Engineer: The target is a DUF7736 domain-containing protein from Alphaproteobacteria: MAETHEFPTLEVATAMTGIALCSTSISRMHEIATVLAGHDVWTHELGHRETMDAIGAHARIGLPDMPTRHEAEANWKAAAEKATSAYGDTVTVTRGTMQRSADPVSTLAGMMNKPAA

The starting antibody Fv, numbered sequentially along each chain, is: VH: QVQLVESGGGLIQPGGSLRLSCAVSGFTLSEYYITWVRQAPGKGLEWVSVILKNYLILYADSVVGRFTISRDNSKNTLYLQMNSLRAEDTAVYYCASSHPERKYFFYLDYWGQGTLVTVSS VL: DIQMTQSPSTLSASVGDRVTITCRASQSGEKYSAWYQQKPGKAPKLLIYDATTLGSGVPSRFSGSGSGTEFTLTISSLQPDDFATYYCQQLGPNRDPTFGQGTKVDIK

Predicted structure:
Amino acid sequence: MAETHEFPTLEVATAMTGIALCSTSISRMHEIATVLAGHDVWTHELGHRETMDAIGAHARIGLPDMPTRHEAEANWKAAAEKATSAYGDTVTVTRGTMQRSADPVSTLAGMMNKPAA
Amino acid sequence: QVQLVESGGGLIQPGGSLRLSCAVSGFTLSEYYITWVRQAPGKGLEWVSVILKNYLILYADSVVGRFTISRDNSKNTLYLQMNSLRAEDTAVYYCASSHPERKYFFYLDYWGQGTLVTVSS
Amino acid sequence: DIQMTQSPSTLSASVGDRVTITCRASQSGEKYSAWYQQKPGKAPKLLIYDATTLGSGVPSRFSGSGSGTEFTLTISSLQPDDFATYYCQQLGPNRDPTFGQGTKVDIK
């Protein structure tokens, strides 16, 4: 049987869209992102658009009725209602199977811009 | 020139609520990461929350469900609504930011002066 | 979780002394660390980031070194302006940026 986890629907939707649809903790976001991806997600990667977009796209295969980022940006309350209407207050998530495409240290290096000395 | 100015600290009883403000100048609030860090009297620094520029808001486990960030872009001001306050929330609260050109949220180049919150019977 | 310990917690030193402060983490694999200086009644100031890079306007008597689980801040010749508390910060997998407990540098 595939490994499954149960999470608050709005926290999963927040991870998938990158838009705050609810209050969540950084440790919970690490946990959800790790399950959605199927590999560890580091702190800085939670703010790395390409990493989180790839995780969201992967998770959408199993959760196709979640709001899109565009919907969440346009109206976060309507996006939250879409998520809970589709999946209820809690949702069962199957652990993802992504292969990590970039080393998390090199992702961090790409995010770092040194200020002029 | 980047400046961050906190206000709204004071004395409150346990279970009470308080709203802090962080007025920002020198960059547009919606485009950058803002972090709240607190420091209990005589103690070290503790990360509280961050707002990422994609409107993703993350909280420390110790405050999630009790503290809420909101913002008013017309005033370039971030708010920290603190509910169900406890004695352990007593601290100086700072808002802080990385340099506007950086693409991360953890090295904090700019800090406000801090505002003291005291939670005491 | 990364557990960070600074040593020493307090030190006494004289102007002109070489001062070394150590920050150890419980997990290896992170090279990203920072040091902050805080004077009484003031907000912290970023001194060093990425283990070795000086922040803007930071005097060259400050230096950082280390990788993995151990990072150091060194003040080569202590000046009156350097009496303060110093905090390390490290990025770690699966947790928020964590600060060390601080090292107070006092006048001997």
């Amino acid at each position: 049987m595939a490994e499954t986890h149960e999470f608050p629907t709005l926290e999963v939707a927040t991870a998938m869209t990158g838009i705050a649809l609810c209050s969540t903790s950084i440790s919970r976001m690490h946990e959800i992102a790790t399950v959605l991806a199927g590999h560890d997600v580091w702190t800085h990667e939670l703010g790395h658009r390409e990493t989180m977009d790839a995780i969201g796209a992967h998770a959408r295969i199993g959760l196709p009725d979640m709001p899109t980022r565009h919907e969440a940006e346009a109206n976060w309350k309507a996006a939250a209602e879409k998520a809970t209407s589709a999946y209820g207050d809690t949702v069962t998530v199957t652990r993802g199977t992504m292969q990590r495409s970039a080393d998390p240290v090199s992702t961090l290096a790409g995010m770092m811009n040194k200020p002029a000395a | 020139q980047v400046q961050l100015v906190e206000s709204g600290g004071g004395l409150i009883q346990p279970g009470g609520s308080l709203r802090l403000s962080c007025a920002v100048s020198g960059f547009t609030l919606s485009e950058y990461y803002i972090t709240w860090v607190r420091q209990a009297p005589g103690k070290g620094l503790e990360w509280v929350s961050v707002i990422l520029k994609n409107y993703l808001i993350l909280y420390a486990d110790s405050v999630v469900g009790r503290f809420t960030i909101s913002r008013d872009n017309s005033k370039n001001t971030l708010y920290l609504q603190m509910n169900s306050l406890r004695a352990e929330d007593t601290a100086v609260y700072y808002c802080a930011s990385s340099h506007p050109e950086r693409k991360y949220f953890f090295y904090l180049d700019y800090w406000g002066q801090g505002t003291l919150v005291t939670v005491s019977s | 979780d990364i557990q960070m310990t600074q040593s020493p917690s307090t030190l006494s030193a004289s102007v002109g002394d070489r001062v070394t402060i150590t920050c150890r983490a419980s997990q290896s694999g992170e090279k990203y660390s920072a040091w902050y200086q805080q004077k009484p009644g003031k907000a912290p100031k970023l001194l060093i980031y990425d283990a070795t890079t000086l922040g803007s306007g930071v005097p060259s008597r400050f230096s950082g070194s280390g990788s993995g689980t151990e990072f150091t801040l060194t003040i080569s010749s202590l000046q009156p302006d350097d009496f303060a508390t110093y905090y390390c910060q490290q990025l770690g997998p699966n947790r928020d940026p964590t600060f060390g407990q601080g090292t107070k540098v006092d006048i001997k």

Analyst: Every structure and binding effect here is predicted by computation, and none is measured in a laboratory.

Engineer: The first mutant combines heavy-chain L58->D with light-chain L91->A. What happens?

Analyst: Heavy-chain L58, in CDR-H2, rests against target I26 and M29, while light-chain L91, in CDR-L3, meets target H44 and L108. The mutant is a far poorer predicted binder than the starting design, with no reliable placement on the target. Putting a charge against hydrophobic side chains is a plausible cause, though either mutation could contribute.

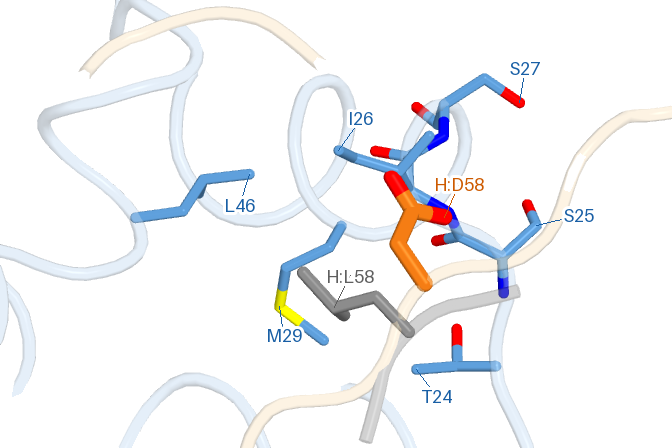
Heavy-chain L58->D is laid onto the parent's pose near target I26 and M29, with the old side chain gray, the new one orange and target residues blue. Only one of the repeated predictions is pictured each time, with dashes for its possible hydrogen bonds; only those that persist from model to model count as bonds in the text.

Engineer: What about heavy-chain L58->A with light-chain L91->N?

Analyst: These replace the same two leucines. The pair is predicted to weaken binding greatly, and the docking is again uncertain. No charge is introduced here, so losing hydrophobic bulk may be enough.

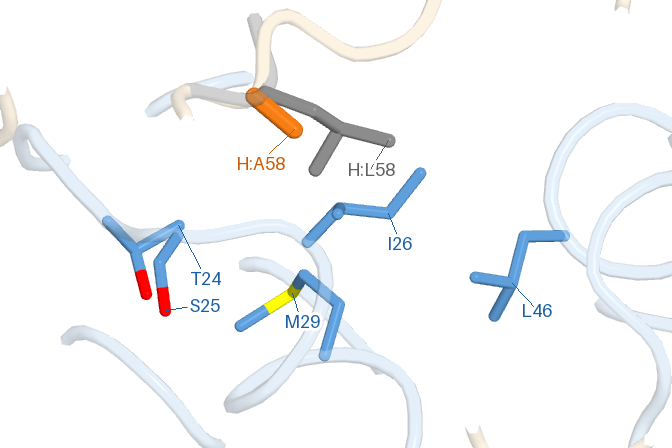
Heavy-chain L58->A is shown with target I26, M29 and L46.

Engineer: How does heavy-chain L56->H with light-chain Y49->W fare?

Analyst: Heavy-chain L56, in CDR-H2, only grazes target T14, G18, A20 and L46, and light-chain framework Y49 makes no consistent contact. The mutant is far inferior by the score and has no dependable pose. Such light contacts explain little, though a polar ring may fit poorly where the leucine sits.

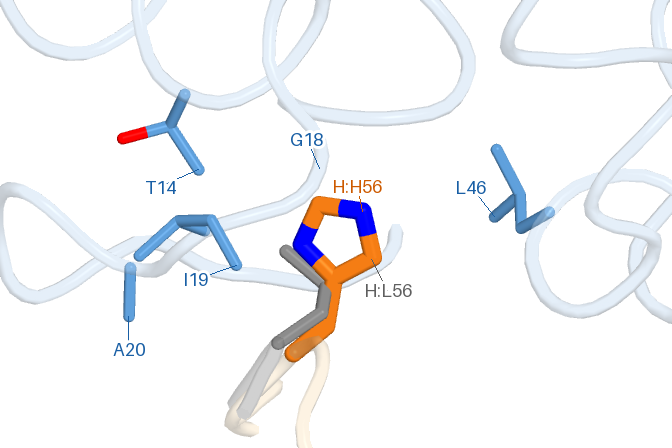
Heavy-chain L56->H appears beside target T14, G18, A20 and L46.

Engineer: Suppose the light chain takes L91->P and G92->N.

Analyst: Light-chain L91 lies against target H44 and L108, and its neighbor G92 forms a backbone hydrogen bond to target T43. Predicted binding is about unchanged, so the starting design remains the parent. The proline makes no steady contact and the asparagine just brushes target W42, while heavy-chain Y104 picks up target H44. The original contacts of this pair seem dispensable, which shifts suspicion for the earlier losses toward heavy-chain position 58.

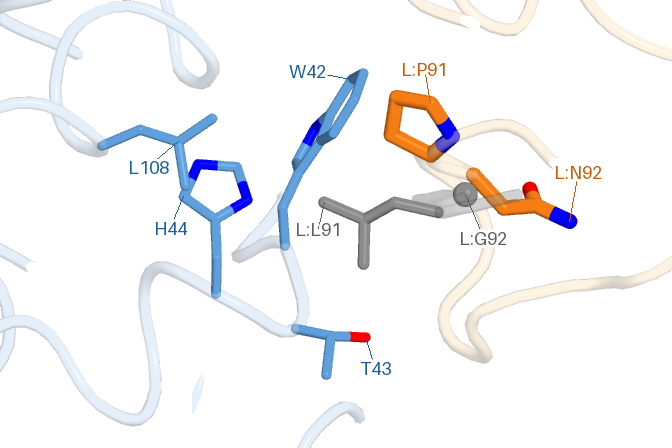
Light-chain L91->P and G92->N are drawn with target W42, T43, H44 and L108.

Engineer: And heavy-chain L58->F and R102->S, with light-chain R95->H?

Analyst: Heavy-chain L58 covers target I26 and M29, heavy-chain R102 in CDR-H3 has no stable contact, and light-chain R95 makes a backbone hydrogen bond to target T43. This is a much poorer predicted binder, with no trustworthy pose. Phenylalanine is hydrophobic but may be the wrong shape, although the arginine replacements could also be responsible.

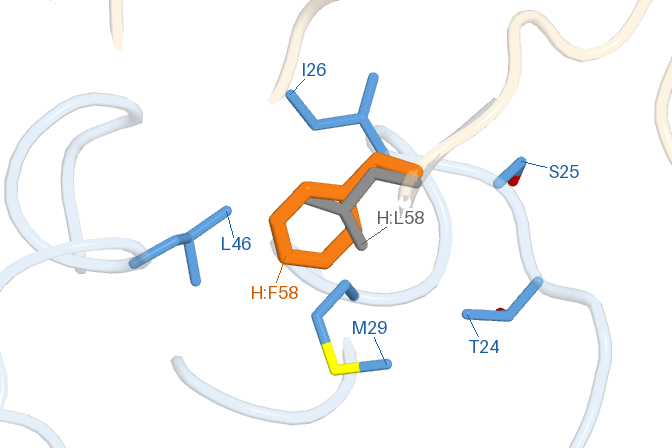
Heavy-chain L58->F is shown near target I26, M29 and L46.

Engineer: What comes of heavy-chain L52->A and L56->Q, plus light-chain G29->D?

Analyst: All three original residues touch only lightly: heavy-chain L52 at target L46 and G47, heavy-chain L56 around target G18, and light-chain G29 at target W42 and V105. Together the mutations are predicted to weaken binding sharply, leaving the pose unresolved. CDR-H2 may need its nonpolar bulk, or CDR-L1 the flexibility of its glycine.

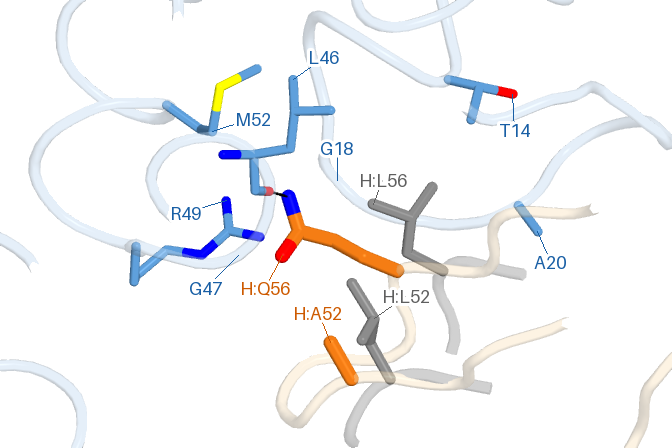
Heavy-chain L56->Q and L52->A appear with target T14, G18, L46 and G47.

Engineer: Take heavy-chain Y33->S, L52->F and F105->W together.

Analyst: Y33, in CDR-H1, skims target G47, L52 skims target L46 and G47, and F105, in CDR-H3, leans on target T43. The mutant is far superior by the score and becomes the parent. Heavy-chain F52 now packs against target L46 and G47, and heavy-chain W105 spans target T43 and H44. The serine makes no lasting contact, and some packing on target L108 and M112 is lost. The larger rings probably fill loose space, perhaps with room freed by the serine, but the three mutations share the credit.

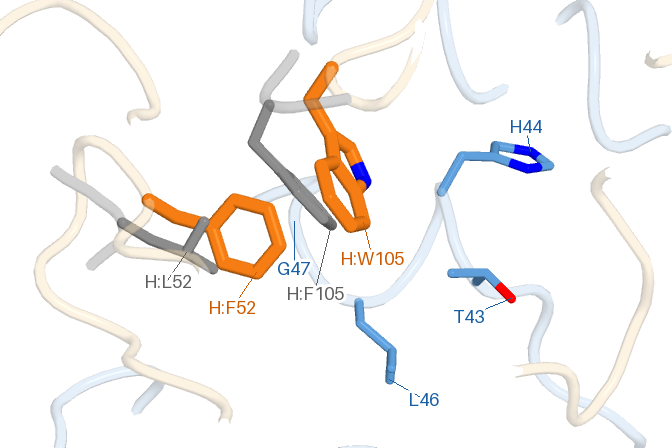
Heavy-chain F105->W and L52->F are drawn with target T43, H44, L46 and G47.

Engineer: On that parent, what do heavy-chain Y59->S and light-chain P93->V do?

Analyst: Heavy-chain Y59 lays its side chain on target S23 and forms backbone-to-backbone hydrogen bonds with target T24 and I26. Light-chain P93 sits on target W42. Binding is predicted to weaken greatly. The serine keeps the backbone bonds but loses target S23, and the valine still meets target W42. The loss may come from the missing ring or from a less rigid CDR-L3.

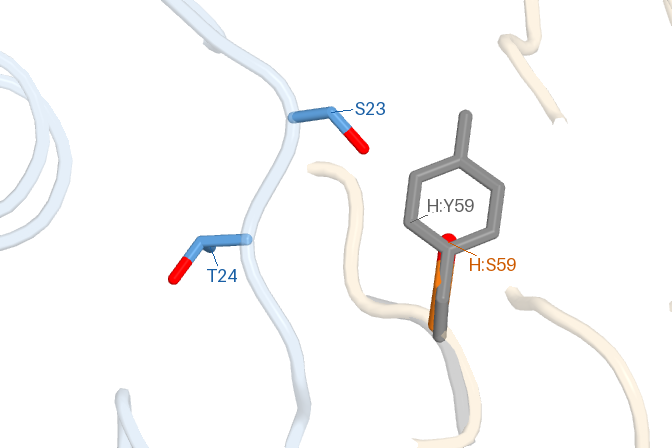
Heavy-chain Y59->S is shown beside target S23 and T24.

Engineer: How about heavy-chain K53->D with light-chain L91->R and D96->K?

Analyst: Heavy-chain K53 has no steady partner, light-chain L91 now touches target T43 and H44, and light-chain D96 lies against target I26. The result is a far poorer predicted binder. Yet the aspartate forms a salt bridge with target R49, the arginine hydrogen-bonds to target H44, and the lysine still reaches target I26. Light-chain G92 loses its bond to target T43. The new polar contacts may not repay the cost of stripping water from charged groups.

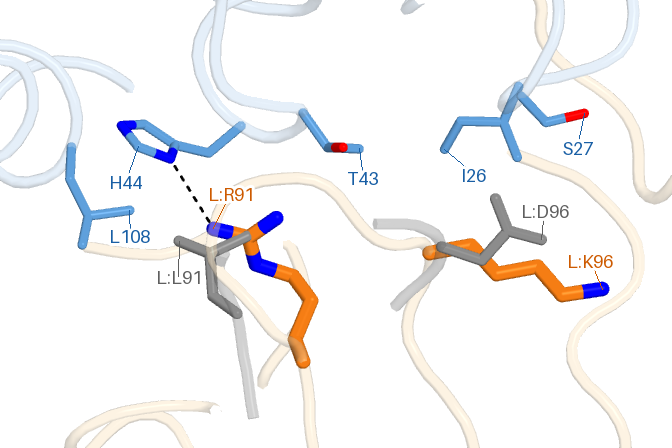
Light-chain L91->R and D96->K appear with target I26, T43 and H44.

Engineer: What follows from heavy-chain L58->V and Y104->F, with light-chain P97->A?

Analyst: In this parent, heavy-chain L58 reaches target T24, I26, M29 and L46. Heavy-chain Y104 grazes target H44, V105 and L108, and light-chain P97 rests on target I26. The mutant is inferior by the score. The valine keeps only target I26 and M29, and the alanine scarcely reaches target I26. The phenylalanine does pack on target H44 and L108, but thinner coverage around target I26 may outweigh that.

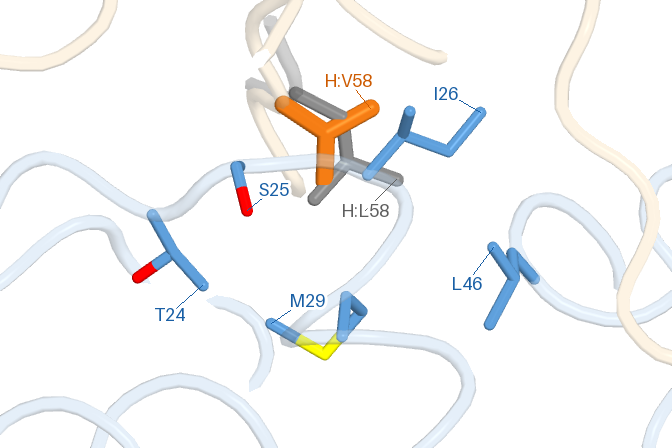
Heavy-chain L58->V is drawn with target T24, I26, M29 and L46.

Engineer: Consider heavy-chain L56->A with light-chain E30->D.

Analyst: Heavy-chain L56 now packs against target G18 and M29, with a backbone hydrogen bond to that glycine. Light-chain E30 lies on target W42. The pair is predicted to weaken binding considerably. The alanine keeps the hydrogen bond but loses the packing, and the aspartate only brushes target W42 and V105. Both side chains are shorter, so lost reach is a likely explanation.

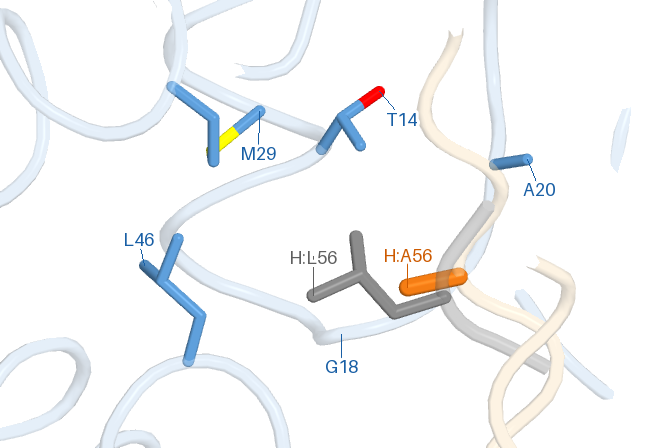
Heavy-chain L56->A is shown with target T14, G18 and M29.

Engineer: What if the heavy chain takes Y59->Q and S98->T?

Analyst: Y59 has its ring on target S23 and its backbone paired with target T24 and I26, while S98 makes no regular contact. This mutant is far inferior by the score. The glutamine keeps the pairing and hydrogen-bonds to target S23, but heavy-chain V64 loses that residue. The threonine has no steady partner either. As with serine at position 59, the backbone bonds seem insufficient without the ring, though neither mutation is seen alone.

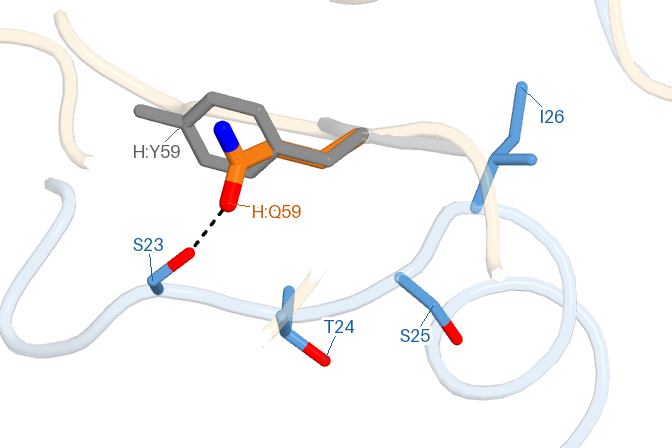
Heavy-chain Y59->Q appears beside target S23, T24 and I26.

Engineer: And heavy-chain N54->Y with light-chain L91->M?

Analyst: In the parent, heavy-chain N54 makes only glancing contact with target R69, and light-chain L91 meets target T43 and H44. The mutant is a better predicted binder and takes over as parent. The tyrosine packs against target G18, G47 and R49 and hydrogen-bonds to the backbone of target L46, while the methionine keeps only target T43. Glycines leave backbone exposed for a flat ring to cover, so the tyrosine is the likelier contributor, though it isn't isolated.

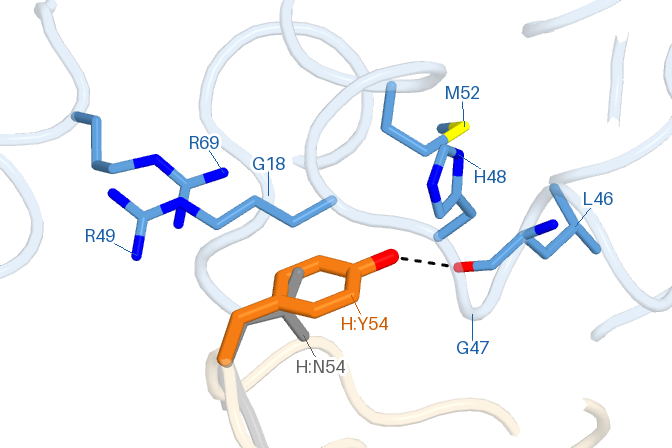
Heavy-chain N54->Y is drawn with target G18, L46, G47, R49 and R69.

Engineer: What is the effect of heavy-chain F52->Y with light-chain Y32->F?

Analyst: Heavy-chain F52 covers target L46 and G47, and light-chain Y32 touches target W42 and V105. Adding one hydroxyl and removing another is predicted to weaken binding greatly. The new tyrosine keeps the same partners, and the new phenylalanine trades target V105 for L108. Heavy-chain L58 loses target L46, and heavy-chain W105 loses target H44. The added hydroxyl may disturb its neighbors, but the contacts don't fully explain so large a drop.

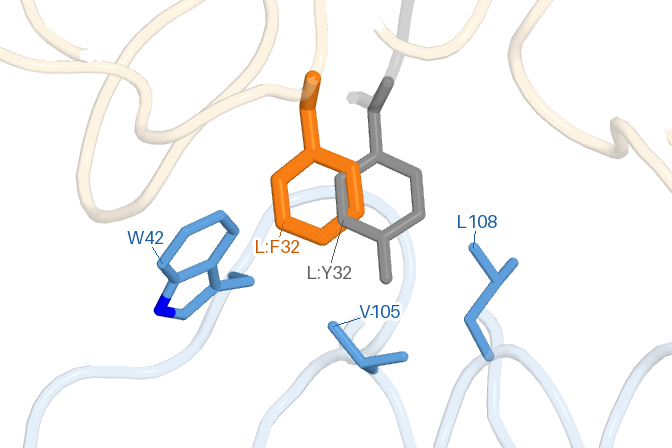
Light-chain Y32->F is shown with target W42, V105 and L108.

Engineer: How do heavy-chain L56->M and Y104->H work out?

Analyst: L56 packs on target G18 and bonds to its backbone, while Y104 lies against target H44 and V105. The mutant is superior by the score, making it the new parent. The methionine keeps those G18 contacts and adds target T14 and M29, probably because it is long and flexible. The histidine shifts to target M111 and M112, with a backbone-to-backbone hydrogen bond to the former. Light-chain E30 also gains target V105, and light-chain Y49 gains target M112. Either mutation could drive the improvement.

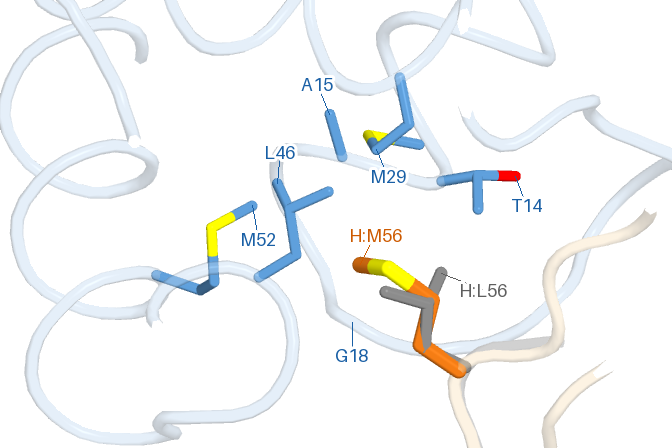
Heavy-chain L56->M appears with target T14, G18 and M29.

Engineer: What about heavy-chain Y55->W and E101->D, with light-chain D96->T?

Analyst: Heavy-chain Y55 rests on target I19, heavy-chain E101 brushes target K114 and P115, and light-chain D96 touches target I26. This is a poorer predicted binder. The tryptophan and threonine keep the same partners, the aspartate loses touch, and light-chain Y49 lets go of target M112. The larger ring appears to add nothing, while contact near the target's C-terminus thins.

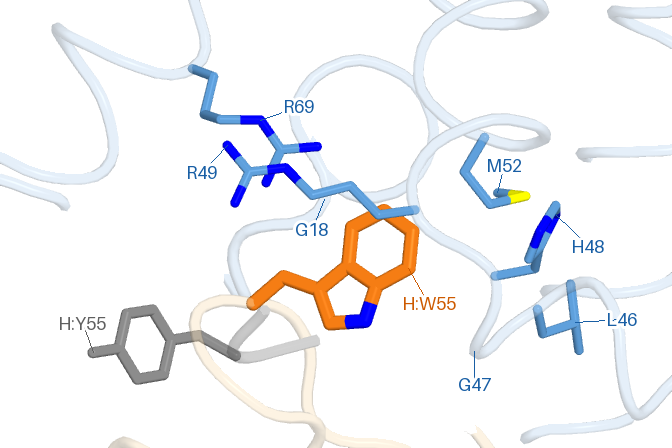
Heavy-chain Y55->W is drawn with target G18, G47, R49 and R69.

Engineer: Which design is best overall?

Analyst: The current parent, which carries heavy-chain Y33->S, L52->F, N54->Y, L56->M, Y104->H and F105->W, plus light-chain L91->M. It is a far better predicted binder than the start, with a confidently modelled interface.

Its sequence is: VH: QVQLVESGGGLIQPGGSLRLSCAVSGFTLSEYSITWVRQAPGKGLEWVSVIFKYYMILYADSVVGRFTISRDNSKNTLYLQMNSLRAEDTAVYYCASSHPERKHWFYLDYWGQGTLVTVSS VL: DIQMTQSPSTLSASVGDRVTITCRASQSGEKYSAWYQQKPGKAPKLLIYDATTLGSGVPSRFSGSGSGTEFTLTISSLQPDDFATYYCQQMGPNRDPTFGQGTKVDIK

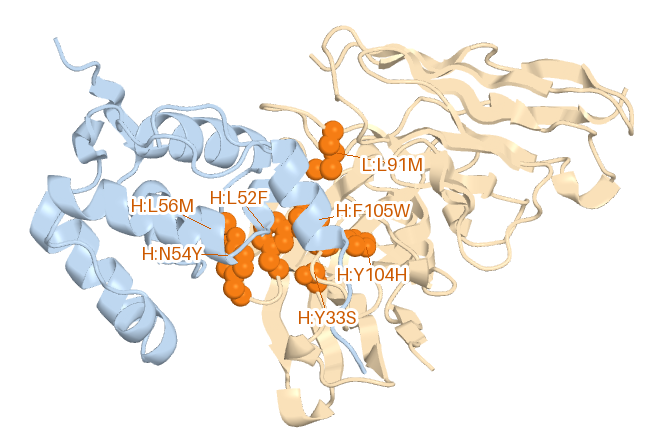
The final complex shows the target in pale blue, the binder in pale orange and the side chains that differ from the start as orange spheres.

Engineer: So what does this target want from a binder?

Analyst: The predictions favor a well-filled CDR-H2. In the heavy chain, that means phenylalanine at 52 over target L46 and G47, tyrosine at 54 across target G18, G47 and R49, and methionine at 56 reaching target T14 and M29. They also favor leucine at 58 against target I26 and M29, and tyrosine at 59 on target S23, its backbone paired with target T24 and I26.

In CDR-H3, they favor tryptophan at 105 on target T43 and H44, with histidine at 104 and the original F106 and Y107 around target M112. Light-chain 91 seems more tolerant, while nearby CDR-L3 backbone bonds to target T43 persist in the best design.

The predictions discourage shrinking heavy-chain 56, 58 or 59, putting polar groups on the hydrophobic CDR-H2 contacts, and adding charges just to gain a salt bridge or hydrogen bond. Every mutant combines several mutations, so these preferences for single positions remain inferences.